# Mutating a minibinder against PqqD

The surface we are covering is a stretch of β-strands and an adjoining helical patch, where exposed hydrophobic side chains lie among charged ones. It belongs to PqqD, a pyrroloquinoline quinone biosynthesis protein from Methylacidiphilum caldifontis.

The target: MDVEMVNRVEIPDWICYERIDNEIIMVDPTTWQYYKLDNYGAVLWEKLVALKGDVKALKNWVFEHFEADPQQMGKDIDLFIQRLVENGILVKPEVEKNPSFQG

The starting binder, 93 residues long: SEELTEEEEELVEEYQEEVIELLVRGKEEEDDPELKIRRRLLFRVIKGFMDEIEEEGEEYYSFGLYSGKPEDVRAVILEFIRKREKLEEELEQ

Predicted starting complex, target first:
């Protein structure tokens, strides 16, 4: 399974979430699948929402606030995003593969 | 999975639409304090069920992401009903 780097994601309107204490609880109302973001994931999620899905900006913000290896932090963020996409919490934008729009 | 009594099944069916509205409408009704209280109560009930699942050891890891699904969603709805009824009784005193 390849982890694709993405610069932007979409946050679907149907994901229902609330911050309870220091965590975020999420529910998919069509499947009743539940998710919990712990303290660190909740911070990343809220920042990503504030950045309107701009993953590149999220990475830059994290790099400014952390002293860890930027390459490793970038990989960790990519994995976080991919797990959210795999669970339907985030949606990748349509990949531009259509040659009819090459103008 | 546990079987619900006929009475419990009727309660779940009666409240199911309200629960779905609380999940979805929270984004649209931020200025309604009664709705916010009920929605937060619902999510706190869900968190309690999630904490039990997490302790039992089924999780997916990605920078603090955990996932799970209660065996019976109806138990979540019943617990929400019980806590909401208790709150309403206290307010009437």

Every structure and binding outcome here is computed, not measured. A script chooses the mutations, and each variant is built on and compared with the incumbent, the best design so far. Mutated positions are always the binder's, and the residues they touch are the target's.

## I to V at position 46, V to G at position 73

We begin with I46, in the binder's second helix, resting on the target's I25, V27 and Y34. V73, in the third helix, lies against W32.

The computed result is weaker binding. V46 keeps the same partners, but G73 only grazes W32. Glycine probably costs both packing and helix stability.

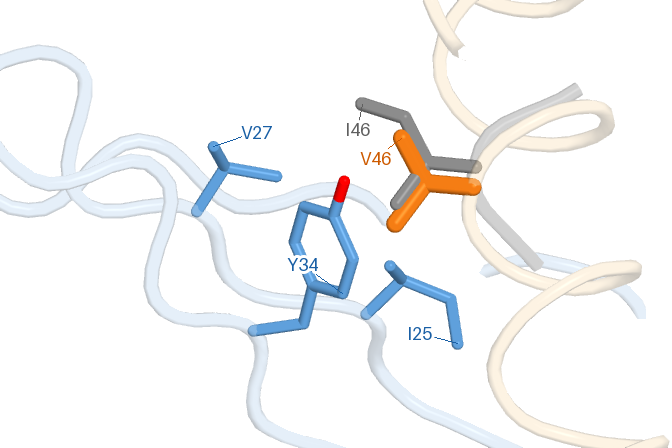
I to V at position 46 beside target I25, V27 and Y34, with the old side chain gray, the new one orange and the target blue. These views use one predicted model apiece and draw its polar contacts as dashes; the text follows the consensus of the predictions, so the two can differ.

## F to G at position 63, G to N at position 64, S to I at position 67, I to L at position 77

In a binder loop, F63 touches Y40, L44, D76 and F80, while G64 hydrogen-bonds to the backbone of D38. S67, on the binder's strand, meets Y35. I77, in the third helix, has no steady partner.

With these mutations, predicted affinity rises, and we have a new incumbent. G63 gives up most of its packing, but N64 adds a hydrogen bond to D38, I67 stays on Y35, and L77 reaches W32. Binder Y61 and S62 gain hydrogen bonds to target D38 and R83. The loop may settle better without the ring, though no mutation can claim the credit alone.

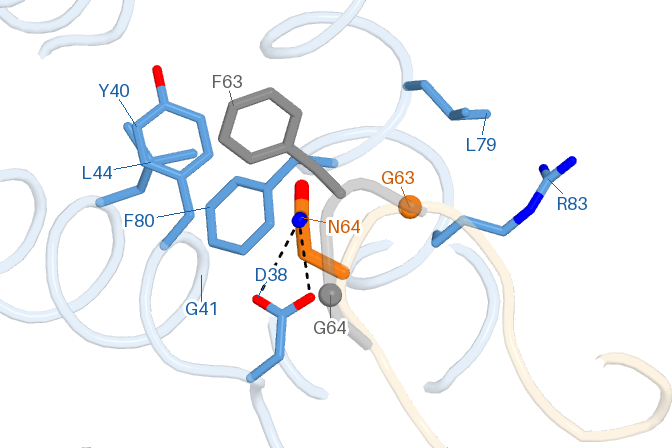
G to N at position 64 and F to G at position 63, near target D38, F80 and R83.

## L to H at position 42, I to L at position 53

Neither of these second-helix residues touches the target steadily.

The variant is predicted to bind less tightly than the incumbent. H42 hydrogen-bonds to Y34 and L53 still touches nothing, while binder K69 loses its backbone bond to Y34. Perhaps one bond merely replaces another, at some cost to the binder's own packing.

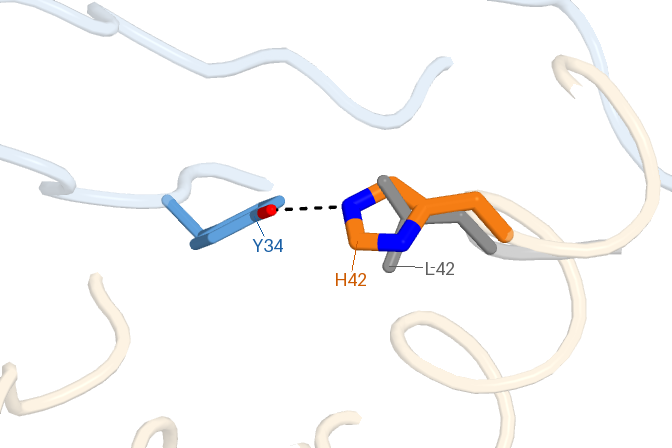
L to H at position 42, beside target Y34.

## G to L at position 63, Y to D at position 66

G63 skims L79, F80 and R83. Y66, on the strand, pairs with the backbone of K36 and leans on that residue.

Consider this pair, which worsens modelled binding. L63 recovers the original phenylalanine's partners and D66 keeps the backbone pairing, but binder Y61 loses its bond to D38. Filling that patch may disturb the loop, or aspartate may suit the strand poorly.

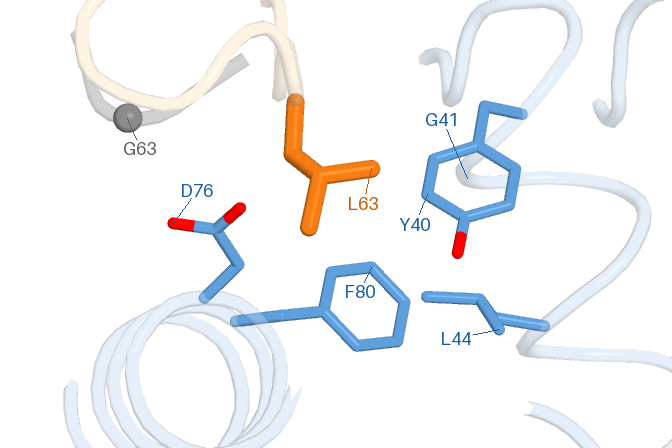
G to L at position 63 near target Y40, L44 and F80, with the old binder laid onto the new pose.

## K to R at position 36, R to Y at position 39, F to M at position 43

All three sit in the second helix. Binder K36 has no steady contact, R39 forms a salt bridge with E18, and F43 covers C16, Y17, E18, I20, I25 and V27.

The calculation gives tighter binding, so this becomes the incumbent. R36 now bridges to E18, Y39 hydrogen-bonds to the backbone of Y17, and flexible M43 covers the same patch. The gain plausibly comes from adding a bond while keeping the acid paired.

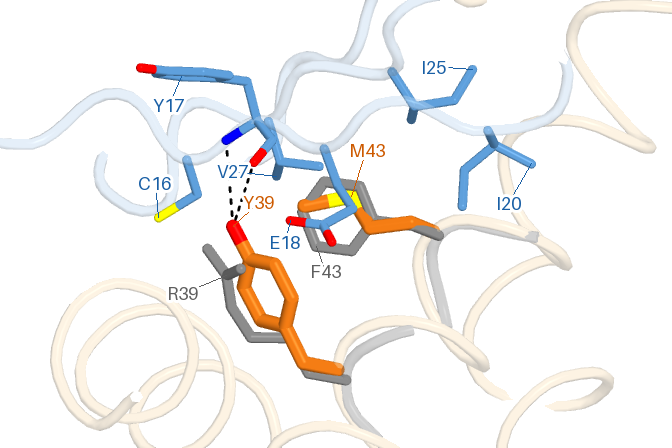
F to M at position 43 and R to Y at position 39, near target Y17, E18, I20 and I25.

## R to K at position 40, M to Q at position 43, S to P at position 62, G to E at position 63

R40 holds both the charge of E18 and the backbone of R19, close to M43 on its largely hydrophobic patch. In the loop, S62 hydrogen-bonds to R83 and G63 touches little.

Should the binder carry these, its predicted affinity falls sharply. K40 loses both polar interactions, Q43 leaves C16, Y17 and V27, and P62 gives up R83. A new salt bridge from E63 to R83 apparently cannot compensate.

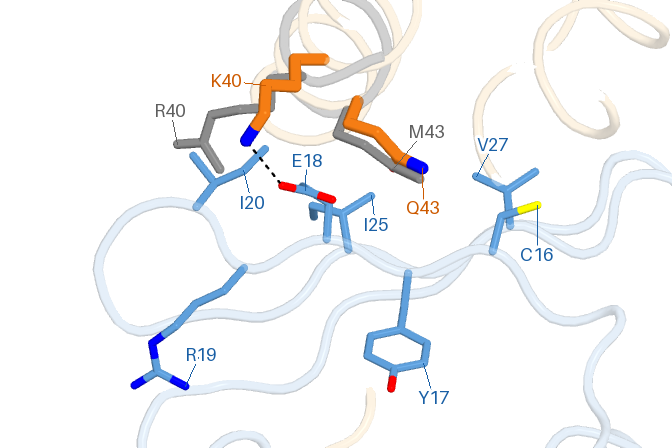
M to Q at position 43 and R to K at position 40, near target C16, E18, R19 and V27.

## R to K at position 44, K to Q at position 69

R44, in the second helix, bridges to D21. K69, just beyond the strand, bonds to Y34 through its backbone.

This binder is expected to engage less tightly than the incumbent. Q69 keeps the backbone bond, but K44 lies on I20 without the salt bridge, and binder V73 slips off Y34. Either loss could matter.

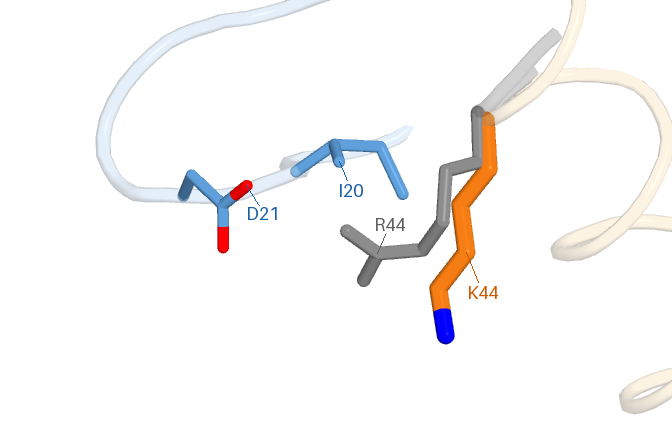
R to K at position 44, beside target I20 and D21.

## Q to K at position 16, V to I at position 19

Both residues lie in the first helix, against W32.

Here we have a pair that improves computed binding, and we carry it forward. The partner is still W32, so the contacts leave the gain unexplained. The larger isoleucine and lysine's long aliphatic stem may cover the ring better.

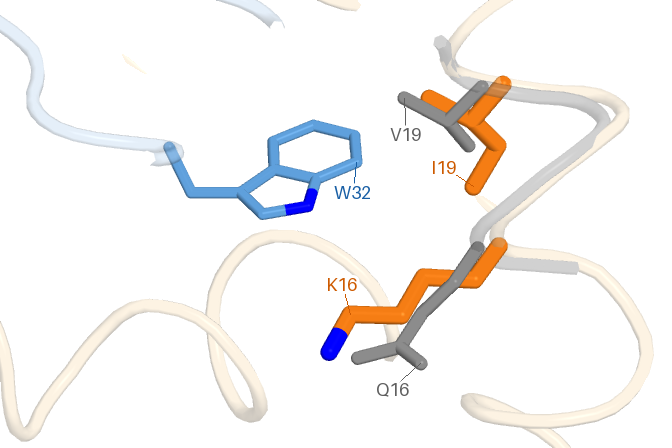
V to I at position 19 and Q to K at position 16, beside target W32.

## L to V at position 23, R to W at position 36, M to G at position 50, I to V at position 67

L23, in the first helix, touches C16, V27 and P29. R36 bridges to E18, M50 in the second helix spans Y34, Y35 and K36, and I67 meets Y35.

The prediction is much weaker binding, with a shifted pose. V23 moves toward W14, W36 finds no steady partner, and G50 scarcely touches anything, although V67 retains Y35. Several supports vanish together, which probably lets the binder slide.

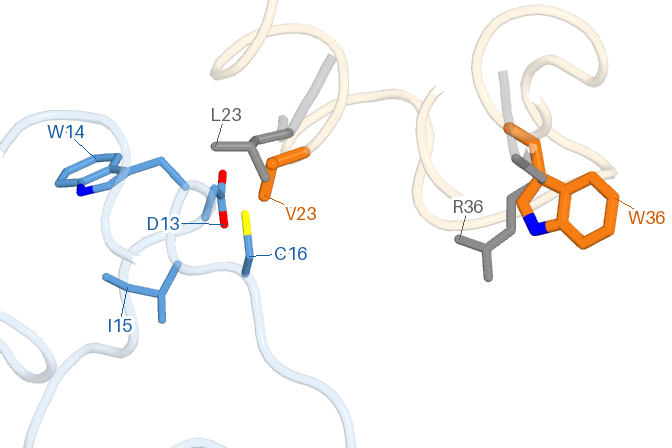
L to V at position 23 and R to W at position 36 with target W14 and C16, the old binder laid onto the new pose.

## I to F at position 19, M to Q at position 43, R to Y at position 44, K to I at position 47

I19 rests on W32, M43 on its broad patch, and R44 now on I20. K47, in the second helix, lies across I20 and I25 and bridges to E23.

With this set, expected affinity drops steeply. No reliable complex emerges, so we cannot read new contacts. Still, glutamine at 43 again accompanies a large loss, and isoleucine at 47 cannot form a salt bridge.

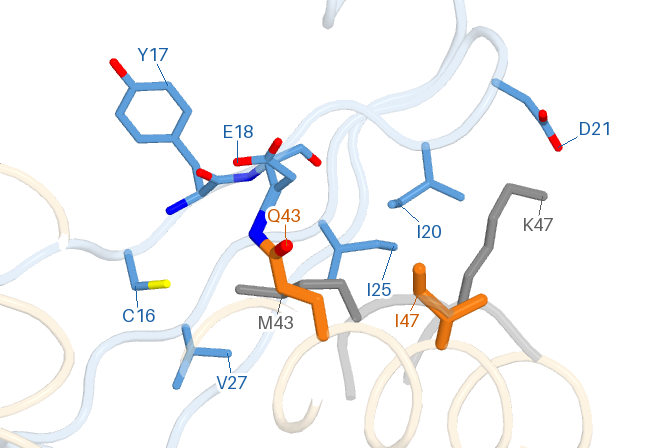
M to Q at position 43 and K to I at position 47, with target I20, I25 and V27.

## K to M at position 27, M to F at position 43, R to V at position 44, N to L at position 64

K27, in the first helix, hydrogen-bonds to the backbone of D13 and touches I15 and C16. M43 and R44 share I20, and N64 bonds to D38.

The variant is modelled as binding far less tightly, and its placement is uncertain. Phenylalanine at 43 served in earlier incumbents, so suspicion falls more on the polar side chains removed.

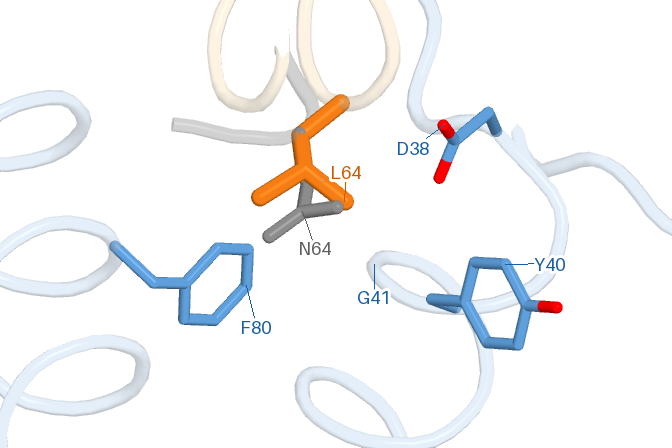
N to L at position 64, with target D38, Y40, G41 and F80.

## K to T at position 27, Y to N at position 66, K to L at position 69, L to F at position 77

K27 reaches D13, Y66 and K69 make backbone bonds to K36 and Y34, and L77 touches W32.

Take these together, and predicted binding worsens greatly, again without a trustworthy pose. Threonine is probably too short to reach D13, but we cannot separate the causes.

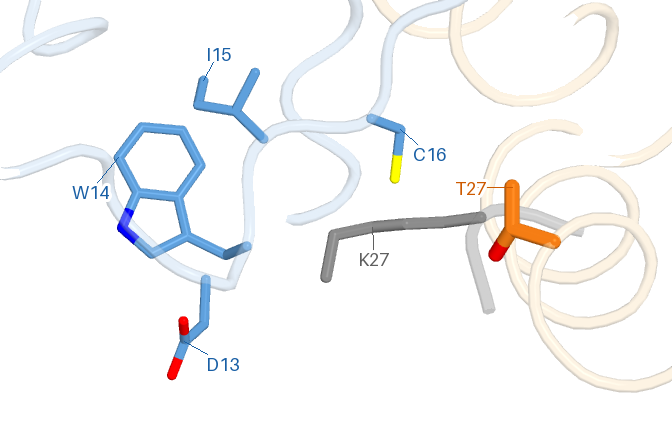
K to T at position 27 near target D13, I15 and C16, with the variant laid onto the earlier design's pose.

## L to F at position 23, K to S at position 27, K to R at position 69

L23 covers C16, V27 and P29, K27 holds D13 and I15, and K69 bonds to Y34.

Computed binding is weaker. F23 and R69 keep their predecessors' partners, whereas S27 retains only C16, and binder K16 leaves W32. Lysine's lost reach at 27 is a likely contributor.

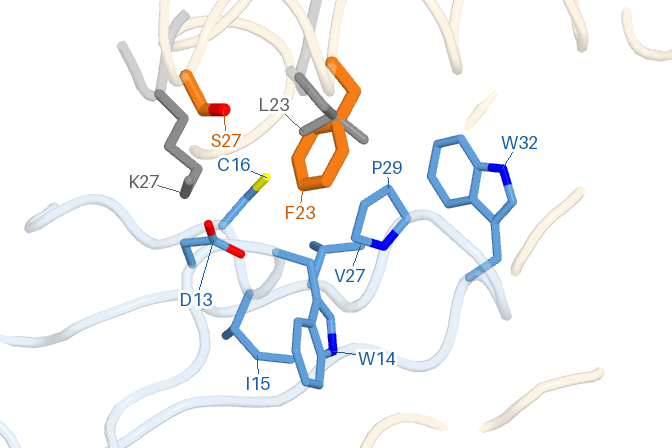
L to F at position 23 and K to S at position 27, near target D13, C16, V27 and P29.

## R to I at position 40, D to P at position 72

R40 ties together E18 and R19, while D72, in the third helix, just brushes Y34.

Should we make both mutations, predicted affinity falls a long way. I40 still touches E18 but loses the salt bridge and backbone bond, as lysine did. P72 has no steady contact and may distort its surroundings, since binder K69 loses its bond to Y34.

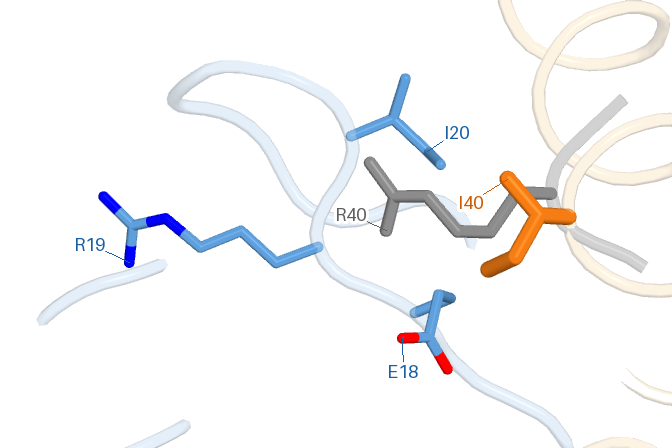
R to I at position 40, beside target E18, R19 and I20.

## L to K at position 23, Y to D at position 61, Y to M at position 66

L23 occupies its hydrophobic patch, Y61 bonds from the loop to D38, and Y66 pairs with K36.

This binder is predicted to hold the target much less tightly. K23 abandons V27 and P29 for the backbone of I15, and binder K27 loses D13. D61 trades D38 for a salt bridge with R83, while M66 keeps the pairing. Charge at 23 may pull the first helix out of place.

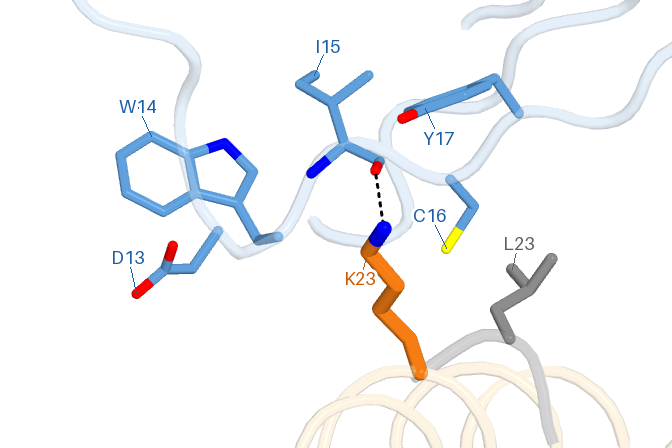
L to K at position 23 near target I15 and C16, with the old binder laid onto the new pose.

## I to V at position 46, E to D at position 92

I46 now touches I25 and Y34. E92, near the binder's end, has no steady partner.

Consider this pair, which leaves modelled binding about the same, so the incumbent stays. V46 keeps both partners and D92 gains none. That points to glycine at 73 as our first variant's problem, although the background has changed.

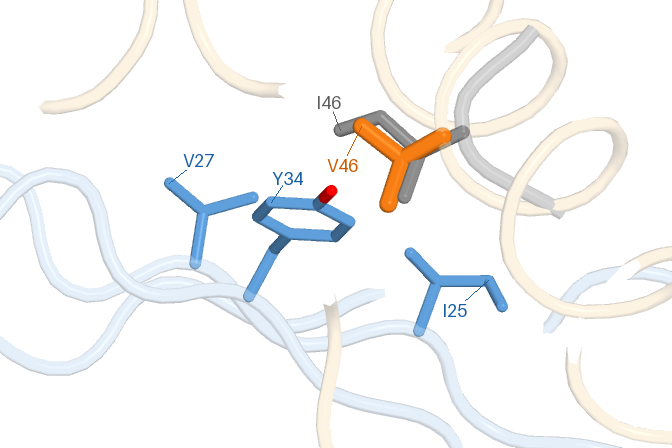
I to V at position 46, beside target I25, V27 and Y34.

## L to F at position 23, K to V at position 27, M to D at position 50, D to R at position 51

L23 and K27 flank C16, and M50 spans Y34 through K36. D51, in the second helix, bridges to K36 but sits near acidic E23.

The computed outcome is far weaker binding. F23 keeps its partners, but positions 27 and 51 lose steady contact. D50 bridges to K36 while leaving Y35. Moving the salt bridge seemingly cannot repay these losses.

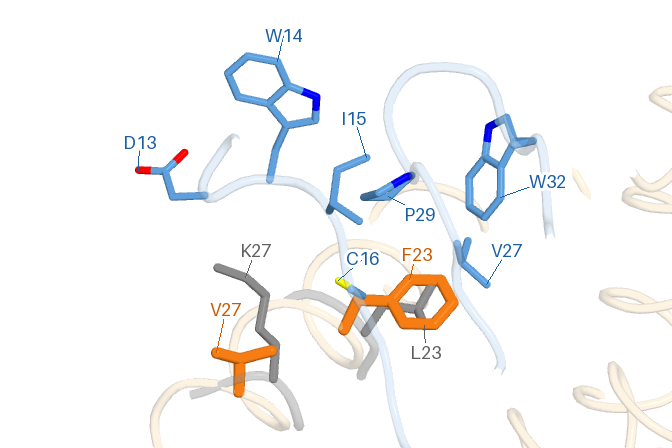
L to F at position 23 and K to V at position 27, near target D13, C16, V27 and P29.

## What this target wants

The best design is the incumbent that acquired K16 and I19. It has a confidently modelled interface and is predicted to bind far better than the start.

Its sequence: SEELTEEEEELVEEYKEEIIELLVRGKEEEDDPELRIRYRLLMRVIKGFMDEIEEEGEEYYSGNLYIGKPEDVRAVLLEFIRKREKLEEELEQ

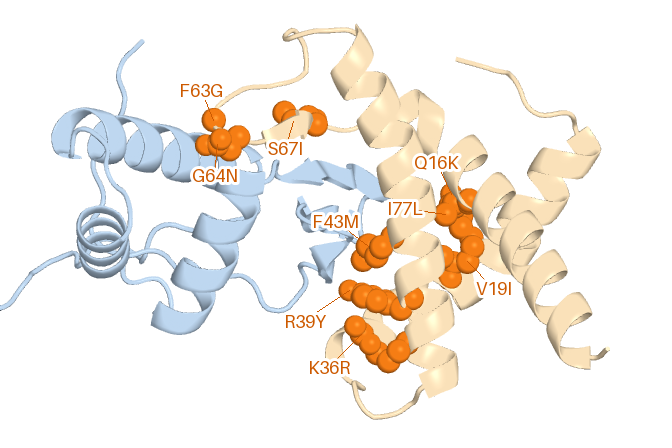
The final complex, with the target pale blue, the binder pale orange and side chains that differ from the start as orange spheres.

Because the mutations come in groups, our preferences for single positions are inferences. The predictions favor hydrophobic side chains at binder positions 19, 73 and 77 around target W32, leucine at 23, and methionine at 43 and 50 across the target's strands. Position 46 accepts isoleucine or valine.

Around that core, they favor long basic side chains: lysine at 27 for the backbone of D13, arginine at 36 and 40 for E18, and lysine at 47 for E23. Binder Y39 bonds to the backbone of target Y17, and binder D51 pairs with target K36.

They also favor keeping the binder's backbone bonds from 64 through 69, with L65 against the target's L37 and L84. In the loop, glycine at 63 fares best, flanked by Y61, S62 and N64 bonding to the target's D38 and R83.

What should we avoid? Predicted losses accompany glycine at helical contacts, polar residues at 23, 43 or 50, and replacements at 27 or 40. A new salt bridge or hydrogen bond does not ensure a predicted gain when existing contacts are lost along the way.